Q: What surface of the target does this antibody cover?

A: The target is a HicB family protein from Actinomycetes, possibly a single domain of it. The antibody Fv covers a largely hydrophobic loop running into a strand, a neighboring helix face and an acidic loop.

Q: Here are the starting sequences, numbered sequentially along each chain rather than by an antibody scheme.

Target: MSMNTSVIVNHYSYRVQWSAEDGEYVGTCAELPGLSWLDESPAKTLNGIQKVAGEAVADMEANGGKIPEPYGPLFV

Antibody: VH: QVQLVQSGAEVKKPGASVKVSCKASGYTSKFDQIHWVRQAPGQGLEWMGYIMLYNGRTKYNEKFRGKATMTSDTSASTAYMELSSLRSDDTAVYYCARTDVYNLAFDYWGQGTTVTVSS VL: DIVMTQSPSTLSASVGDRVTITCKASQDISDYLAWYQQKPGKAPKLLISDADSLESGVPSRFSGSGSGTEFTLTISSLQPDDFATYFCQQYDSLPFTFGQGTKLEIK

Here is the predicted structure of the unmutated complex.
Amino acid sequence: MSMNTSVIVNHYSYRVQWSAEDGEYVGTCAELPGLSWLDESPAKTLNGIQKVAGEAVADMEANGGKIPEPYGPLFV
Amino acid sequence: QVQLVQSGAEVKKPGASVKVSCKASGYTSKFDQIHWVRQAPGQGLEWMGYIMLYNGRTKYNEKFRGKATMTSDTSASTAYMELSSLRSDDTAVYYCARTDVYNLAFDYWGQGTTVTVSS
Amino acid sequence: DIVMTQSPSTLSASVGDRVTITCKASQDISDYLAWYQQKPGKAPKLLISDADSLESGVPSRFSGSGSGTEFTLTISSLQPDDFATYFCQQYDSLPFTFGQGTKLEIK
Repeated sequence: MSMNTSVIVNHYSYRVQWSAEDGEYVGTCAELPGLSWLDESPAKTLNGIQKVAGEAVADMEANGGKIPEPYGPLFV
Repeated sequence: QVQLVQSGAEVKKPGASVKVSCKASGYTSKFDQIHWVRQAPGQGLEWMGYIMLYNGRTKYNEKFRGKATMTSDTSASTAYMELSSLRSDDTAVYYCARTDVYNLAFDYWGQGTTVTVSS
Repeated sequence: DIVMTQSPSTLSASVGDRVTITCKASQDISDYLAWYQQKPGKAPKLLISDADSLESGVPSRFSGSGSGTEFTLTISSLQPDDFATYFCQQYDSLPFTFGQGTKLEIK
């Protein structure tokens, strides 16, 4: 994964939510809606989804795929 | 280009089980999801669930909970779906289809596996 | 579950006609809607994603529109290859659901 790609992934929008169905926290990434990561705590879940997003983007880049641009903040 | 190749047609008796395979080739990624969709004779399409290849996580349509079991072999880029306790109304064509991490529409489909359940 | 209702169920048309197929969702699905074409004995083929984004290799006579709960697929000038069954599908929430299909027949 390139240094520029690492910066892009760090700017993605992540969400951590409790999943009653899974009995764990689920992490998601708005720019990569097909990804999720489950873990036992919110902190581990955030770390996990960020890591897997980096791996997924590195894979997309290696295969010539388009890297999504971060959405950035909207209204707060 | 991605290609999904499914295992061949099956004829089964009620009460048996069947395991259908779906092998992805071409520009495959461990981050792809493999979905299963059924089509009973002369009927529309029904989403059954998906499996994430990179971690084996599954989500099922509640209608098929306990009927279908989805597994994967990530190193072989292959997903499997097992149907248990087969009944005649399980007769259908079963498709696998792919989504990637970016677009959740089904951009590539397997050729379908016909499962026939008859007495 | 989100119910997807297509109309009409069957449509008879001639080569060169402009045809429109509609799809209604039972709740707001934003633009998370796909259109598929299926010919007998074949798997469905993706035509349009995100309500209006034409897939690579799909002829430009196909177009999609809509958002929220009402969506349309339009074929601007029917060709012989277009006689098939068409399905809409939502992917806003699980379970993903399909419309019942629209069979497009030659008149």

What kind of evidence is there?

A: Structures and binding effects alike are predictions; none of these antibodies has been made or assayed.

Q: Round one pairs VH Lys59Asn with VH Val101Leu. What do the original residues do?

A: VH Lys59 forms a salt bridge with target Glu21. VH Val101 nestles against target Leu32, Leu35 and Met60, and its backbone hydrogen-bonds to that of Gly34. The pair is predicted to be very harmful and is dropped. No reliable bound structure emerges, and the blame cannot be divided between the substitutions.

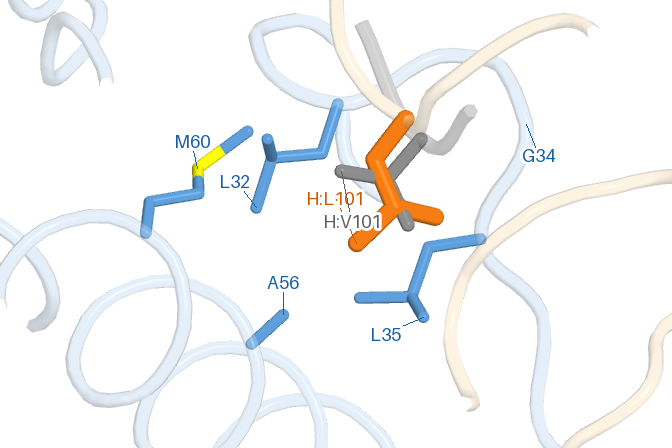
VH Val101Leu, with the old side chain gray, the new one orange, and target residues including Leu32, Leu35 and Met60 blue. These views use one predicted model apiece and draw its polar contacts as dashes; the text goes by what most predictions agree on, which may be fewer bonds.

Q: What about VH Phe31Val?

A: The ring lies against target Leu35 and helix residues Val52, Glu55, Ala56 and Asp59. Predicted affinity falls, so the starting design remains the baseline. The new binding geometry is uncertain, but valine is probably too small to span that patch.

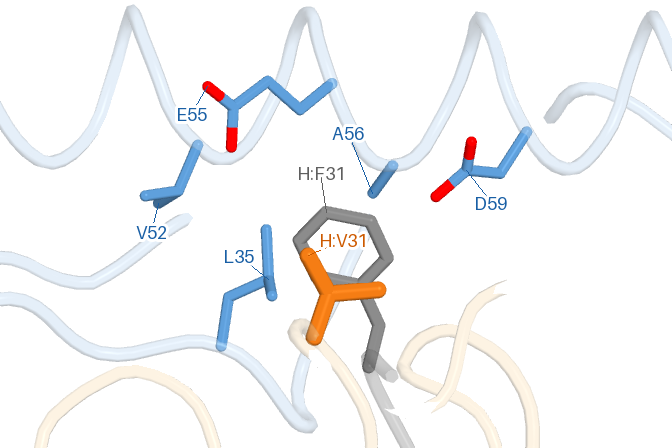
VH Phe31Val beside target Leu35, Val52, Ala56 and Asp59.

Q: And VH Met52Glu?

A: The methionine touches target Leu35. This substitution is predicted to be helpful and enters the baseline. Glutamate hydrogen-bonds to target Ser36, while VH Val101 gains contact with target Gly34. A hydrogen-bond acceptor seems to suit this polar spot beside the hydrophobic residues.

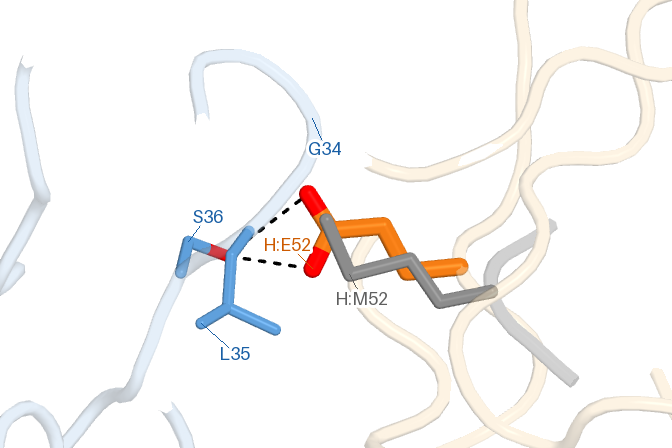
VH Met52Glu with target Gly34, Leu35 and Ser36.

Q: How does VH Tyr54Arg fare?

A: In this baseline, the tyrosine rests on target Trp37 and Val52. Predicted affinity rises, and arginine is kept. It still touches target Val52 and hydrogen-bonds to the Ser36 backbone, though VH Asn55 loses its own bond there. Its long stem and polar tip may let it serve both surfaces.

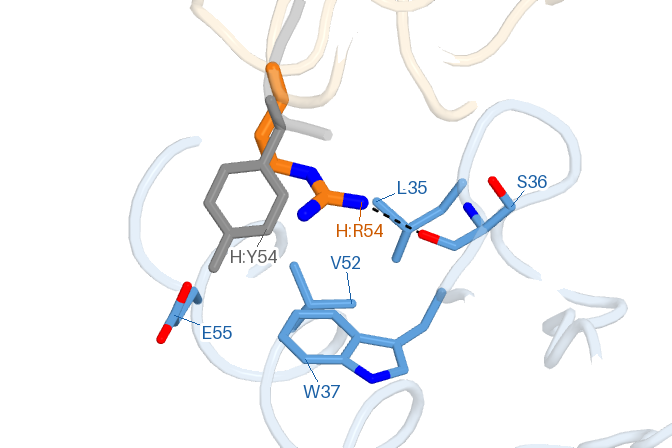
VH Tyr54Arg near target Ser36, Trp37 and Val52.

Q: Round five is VH Tyr27Leu. What happens?

A: The tyrosine has no lasting contact with the target. Predicted affinity is about unchanged, and the baseline stays. Leucine makes no consistent contact either, which probably explains the indifference.

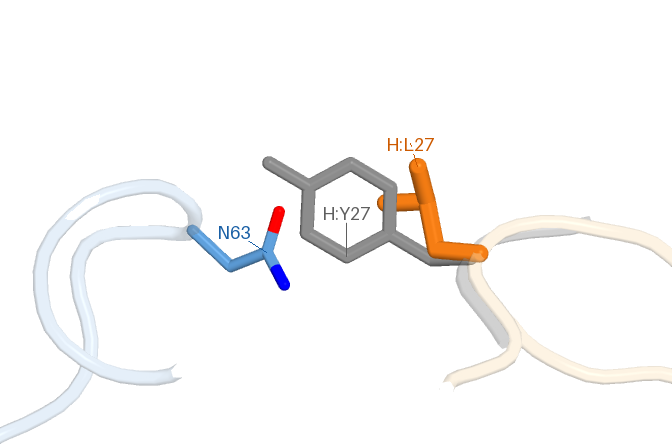
VH Tyr27Leu with target Asn63.

Q: What does VH Val101Trp do?

A: The valine sits against target Leu32, Gly34 and Leu35, with its backbone bond to Gly34. Predicted affinity falls sharply, so valine stays. Tryptophan meets target Ala56 and Met60 instead, and the backbone bond disappears. So do the hydrogen bonds from VH Gln33 to target Gly34 and from VH Ser29 to target Asp59. The bulky ring likely pries the antibody away from the loop.

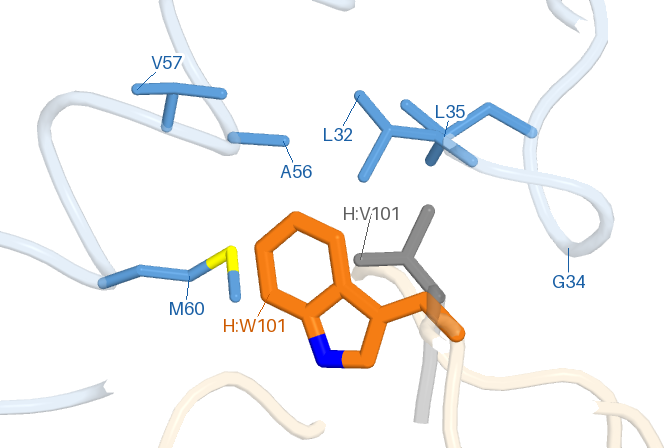
VH Val101Trp among target Leu32, Gly34, Leu35, Ala56 and Met60.

Q: And VH Arg57Asn together with VH Val101Thr?

A: The arginine forms a salt bridge with target Asp22, hydrogen-bonds to Ser36 and touches Leu38, while the valine holds the target loop around Gly34. The combination is predicted to be strongly harmful and is discarded. There is no dependable model of the complex. Losing a charge pair and putting a hydroxyl among leucines could each contribute.

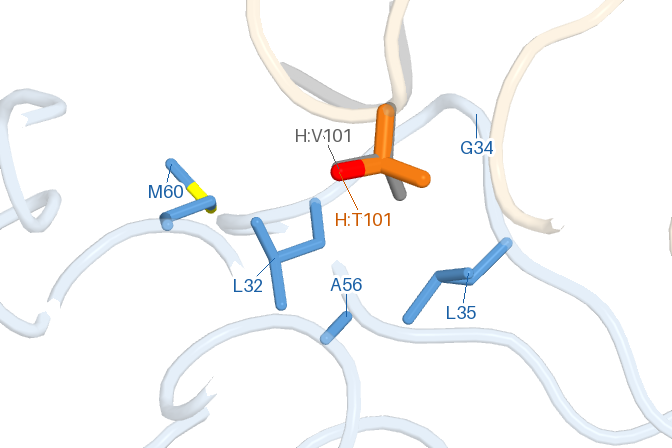
VH Val101Thr near target Leu32, Gly34 and Leu35.

Q: What comes of VH Tyr102Glu in round eight?

A: The tyrosine leans on target Pro68. Predicted affinity falls, leaving the baseline as it is. Glutamate reaches target Met60 and Pro68, and VH Lys59 gains a salt bridge with target Asp22. However, VH Gln33, Arg54 and Arg57 lose close contact with target Gly34, Val52 and Ser36, respectively. That loosening may outweigh the gains.

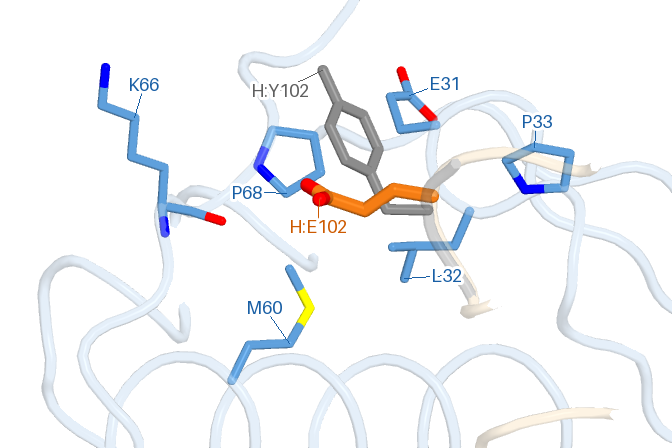
VH Tyr102Glu with target Met60, Lys66 and Pro68.

Q: How about VH Glu52Asp?

A: The glutamate hydrogen-bonds to target Ser36. Shortening it is predicted to be harmful, so glutamate remains. Aspartate only grazes target Gly34 and Ser36. Since the charge is the same, reach appears to be what matters.

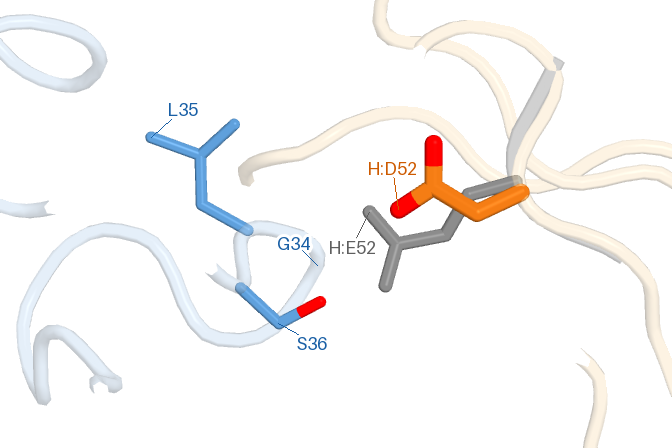
VH Glu52Asp beside target Gly34 and Ser36.

Q: Round ten brings VH Arg57Ile. What changes?

A: The arginine engages target Asp22, Ser36 and Leu38. Without it, predicted affinity falls steeply, and the substitution is rejected. Isoleucine keeps only the Leu38 contact, and VH Lys59 loses its salt bridge with target Glu21. The acidic loop seems to need a long, positive partner here.

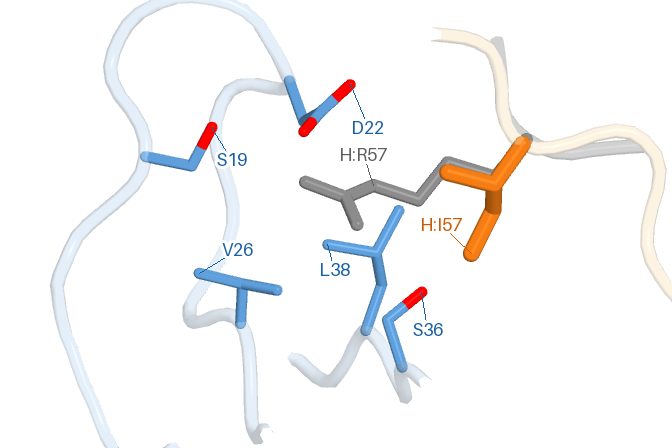
VH Arg57Ile near target Asp22, Ser36 and Leu38.

Q: What about VH Phe31Asn?

A: The ring now covers target Leu35, Glu55, Ala56 and Asp59. The change is predicted to be harmful, and phenylalanine stays. Asparagine touches only target Leu35, and gains elsewhere, including a salt bridge from VH Arg54 to target Glu55, do not compensate. As with valine, a smaller side chain probably leaves the helix uncovered.

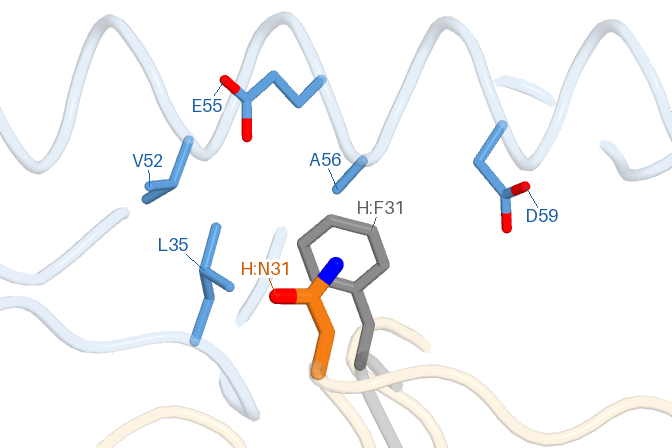
VH Phe31Asn with target Leu35, Glu55, Ala56 and Asp59.

Q: Round twelve combines VH Asp100Lys and VH Tyr102Glu. How does that go?

A: The aspartate only brushes target Gly34, and the tyrosine contacts target Pro68. Predicted affinity rises, and both substitutions join the baseline. VH Glu102 touches target Met60, while VH Lys100 finds no stable partner on the target. Because VH Tyr102Glu alone is unfavorable on the same baseline, the change at VH position 100 makes the difference in this pairing, though its effect alone is unknown. The contacts do not show why; it may offset the added negative charge near an acidic target.

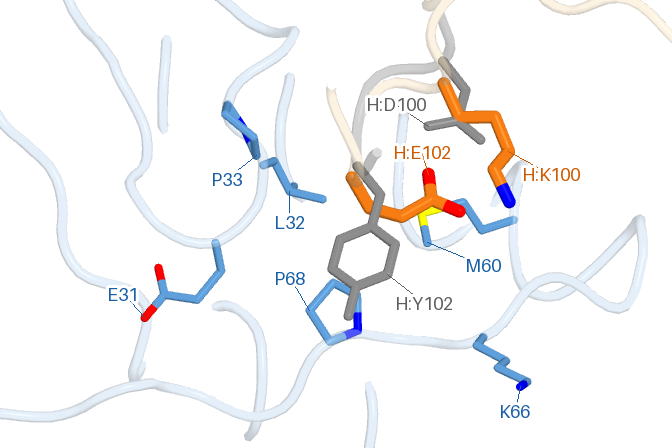
VH Asp100Lys and Tyr102Glu, with target residues including Glu31, Met60 and Pro68.

Q: And VH Val101Leu by itself?

A: The valine still contacts target Leu32, Gly34 and Leu35. Leucine is predicted to be harmful and is not kept. It preserves the backbone bond but loses target Leu32, and VH Glu102 comes off target Met60. Even one extra carbon seems to spoil the fit.

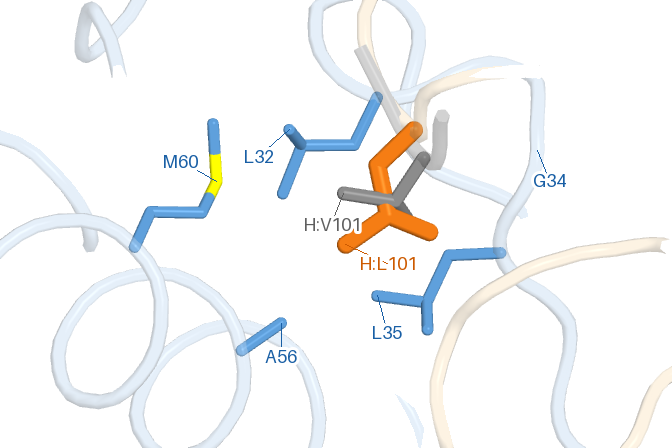
VH Val101Leu among target Leu32, Gly34, Leu35 and Met60.

Q: What does VH Val101Trp do on this baseline?

A: The valine starts from those same loop contacts. Predicted affinity falls a long way, and the baseline holds. Tryptophan touches only target Met60, with no backbone bond to Gly34. A new hydrogen bond from VH Tyr27 to target Asp59 does not rescue it, and excess bulk is again the likely cause.

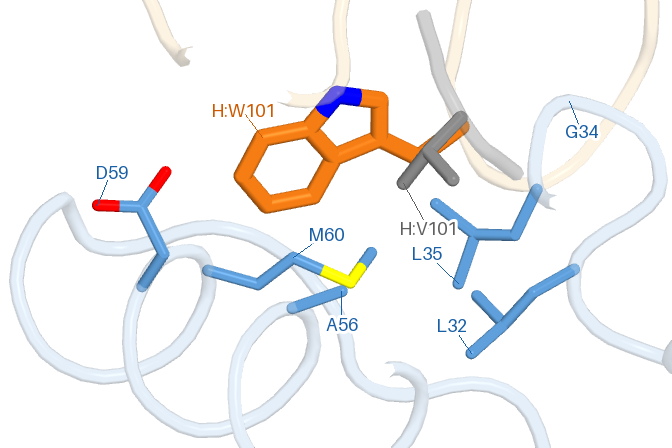
VH Val101Trp near target Gly34, Leu35, Asp59 and Met60.

Q: And VH Tyr27Leu on this baseline?

A: Here the tyrosine touches target Asn63 and hydrogen-bonds to its backbone. The substitution is predicted to be harmless but brings no clear gain, so it is left out. Leucine keeps the contact without the bond, suggesting that the bond is worth little.

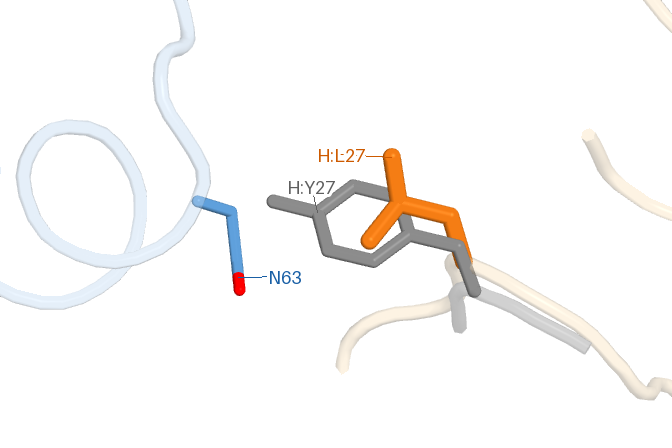
VH Tyr27Leu beside target Asn63.

Q: What happens with VH Glu102Asp?

A: The glutamate lies against target Met60. Predicted affinity stays about level, and glutamate is retained. Aspartate touches target Met60 and Pro68, so length seems less critical here than at VH position 52.

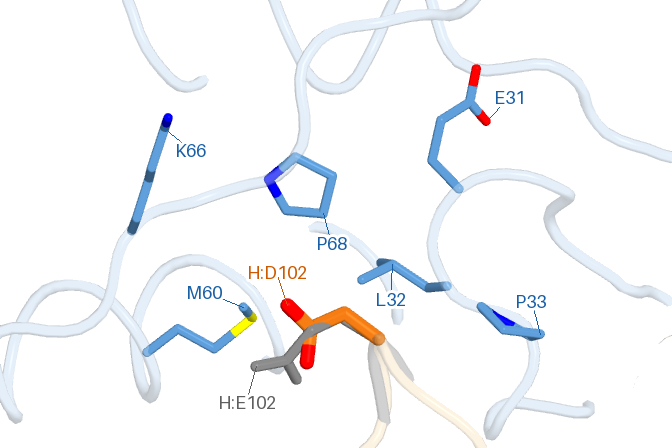
VH Glu102Asp with target Met60 and Pro68.

Q: How does VH Phe106Met fare?

A: The phenylalanine makes no persistent contact with the target. Methionine is predicted to be helpful and becomes part of the baseline. It has no regular target partner either, so contacts do not explain the gain. An indirect effect on how the third VH binding loop sits is possible.

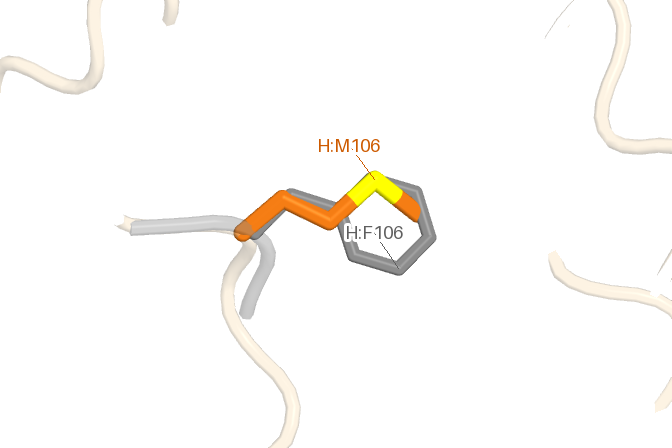
VH Phe106Met, with no target residue near enough to show.

Q: Which design comes out best overall?

A: The one carrying VH Met52Glu, Tyr54Arg, Asp100Lys, Tyr102Glu and Phe106Met, with VL unchanged. Its predicted affinity is far above that of the start, and its interface is modelled with confidence.

Its sequence: VH: QVQLVQSGAEVKKPGASVKVSCKASGYTSKFDQIHWVRQAPGQGLEWMGYIELRNGRTKYNEKFRGKATMTSDTSASTAYMELSSLRSDDTAVYYCARTKVENLAMDYWGQGTTVTVSS VL: DIVMTQSPSTLSASVGDRVTITCKASQDISDYLAWYQQKPGKAPKLLISDADSLESGVPSRFSGSGSGTEFTLTISSLQPDDFATYFCQQYDSLPFTFGQGTKLEIK

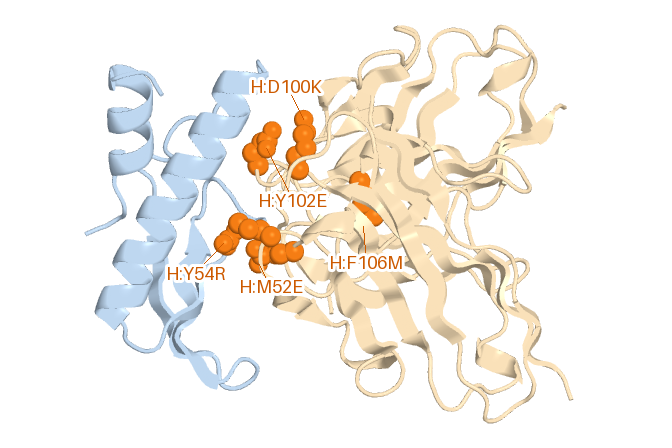
The whole final complex, with the target pale blue, the antibody pale orange and the substituted side chains as orange spheres.

Q: So what does this target want from a binder?

A: The predictions favor an interface carried by VH. At its center, a compact, hydrophobic VH Val101 fits against target Leu32 and Leu35 and bonds to the Gly34 backbone, while a broad ring at VH Phe31 covers the helix. Around target Ser36, they favor polar side chains with enough reach, VH Glu52 and Arg54. The acidic loop is best met by positive charge, with VH Arg57 at target Asp22, and VH Lys59 and Arg65 at target Glu21. They also favor VH Lys100 paired with an acidic VH residue 102, and VH Met106, for less clear reasons.

They argue against enlarging VH Val101, shrinking VH Phe31, shortening VH Glu52, making VH Arg57 hydrophobic, or introducing VH Glu102 while VH Asp100 remains.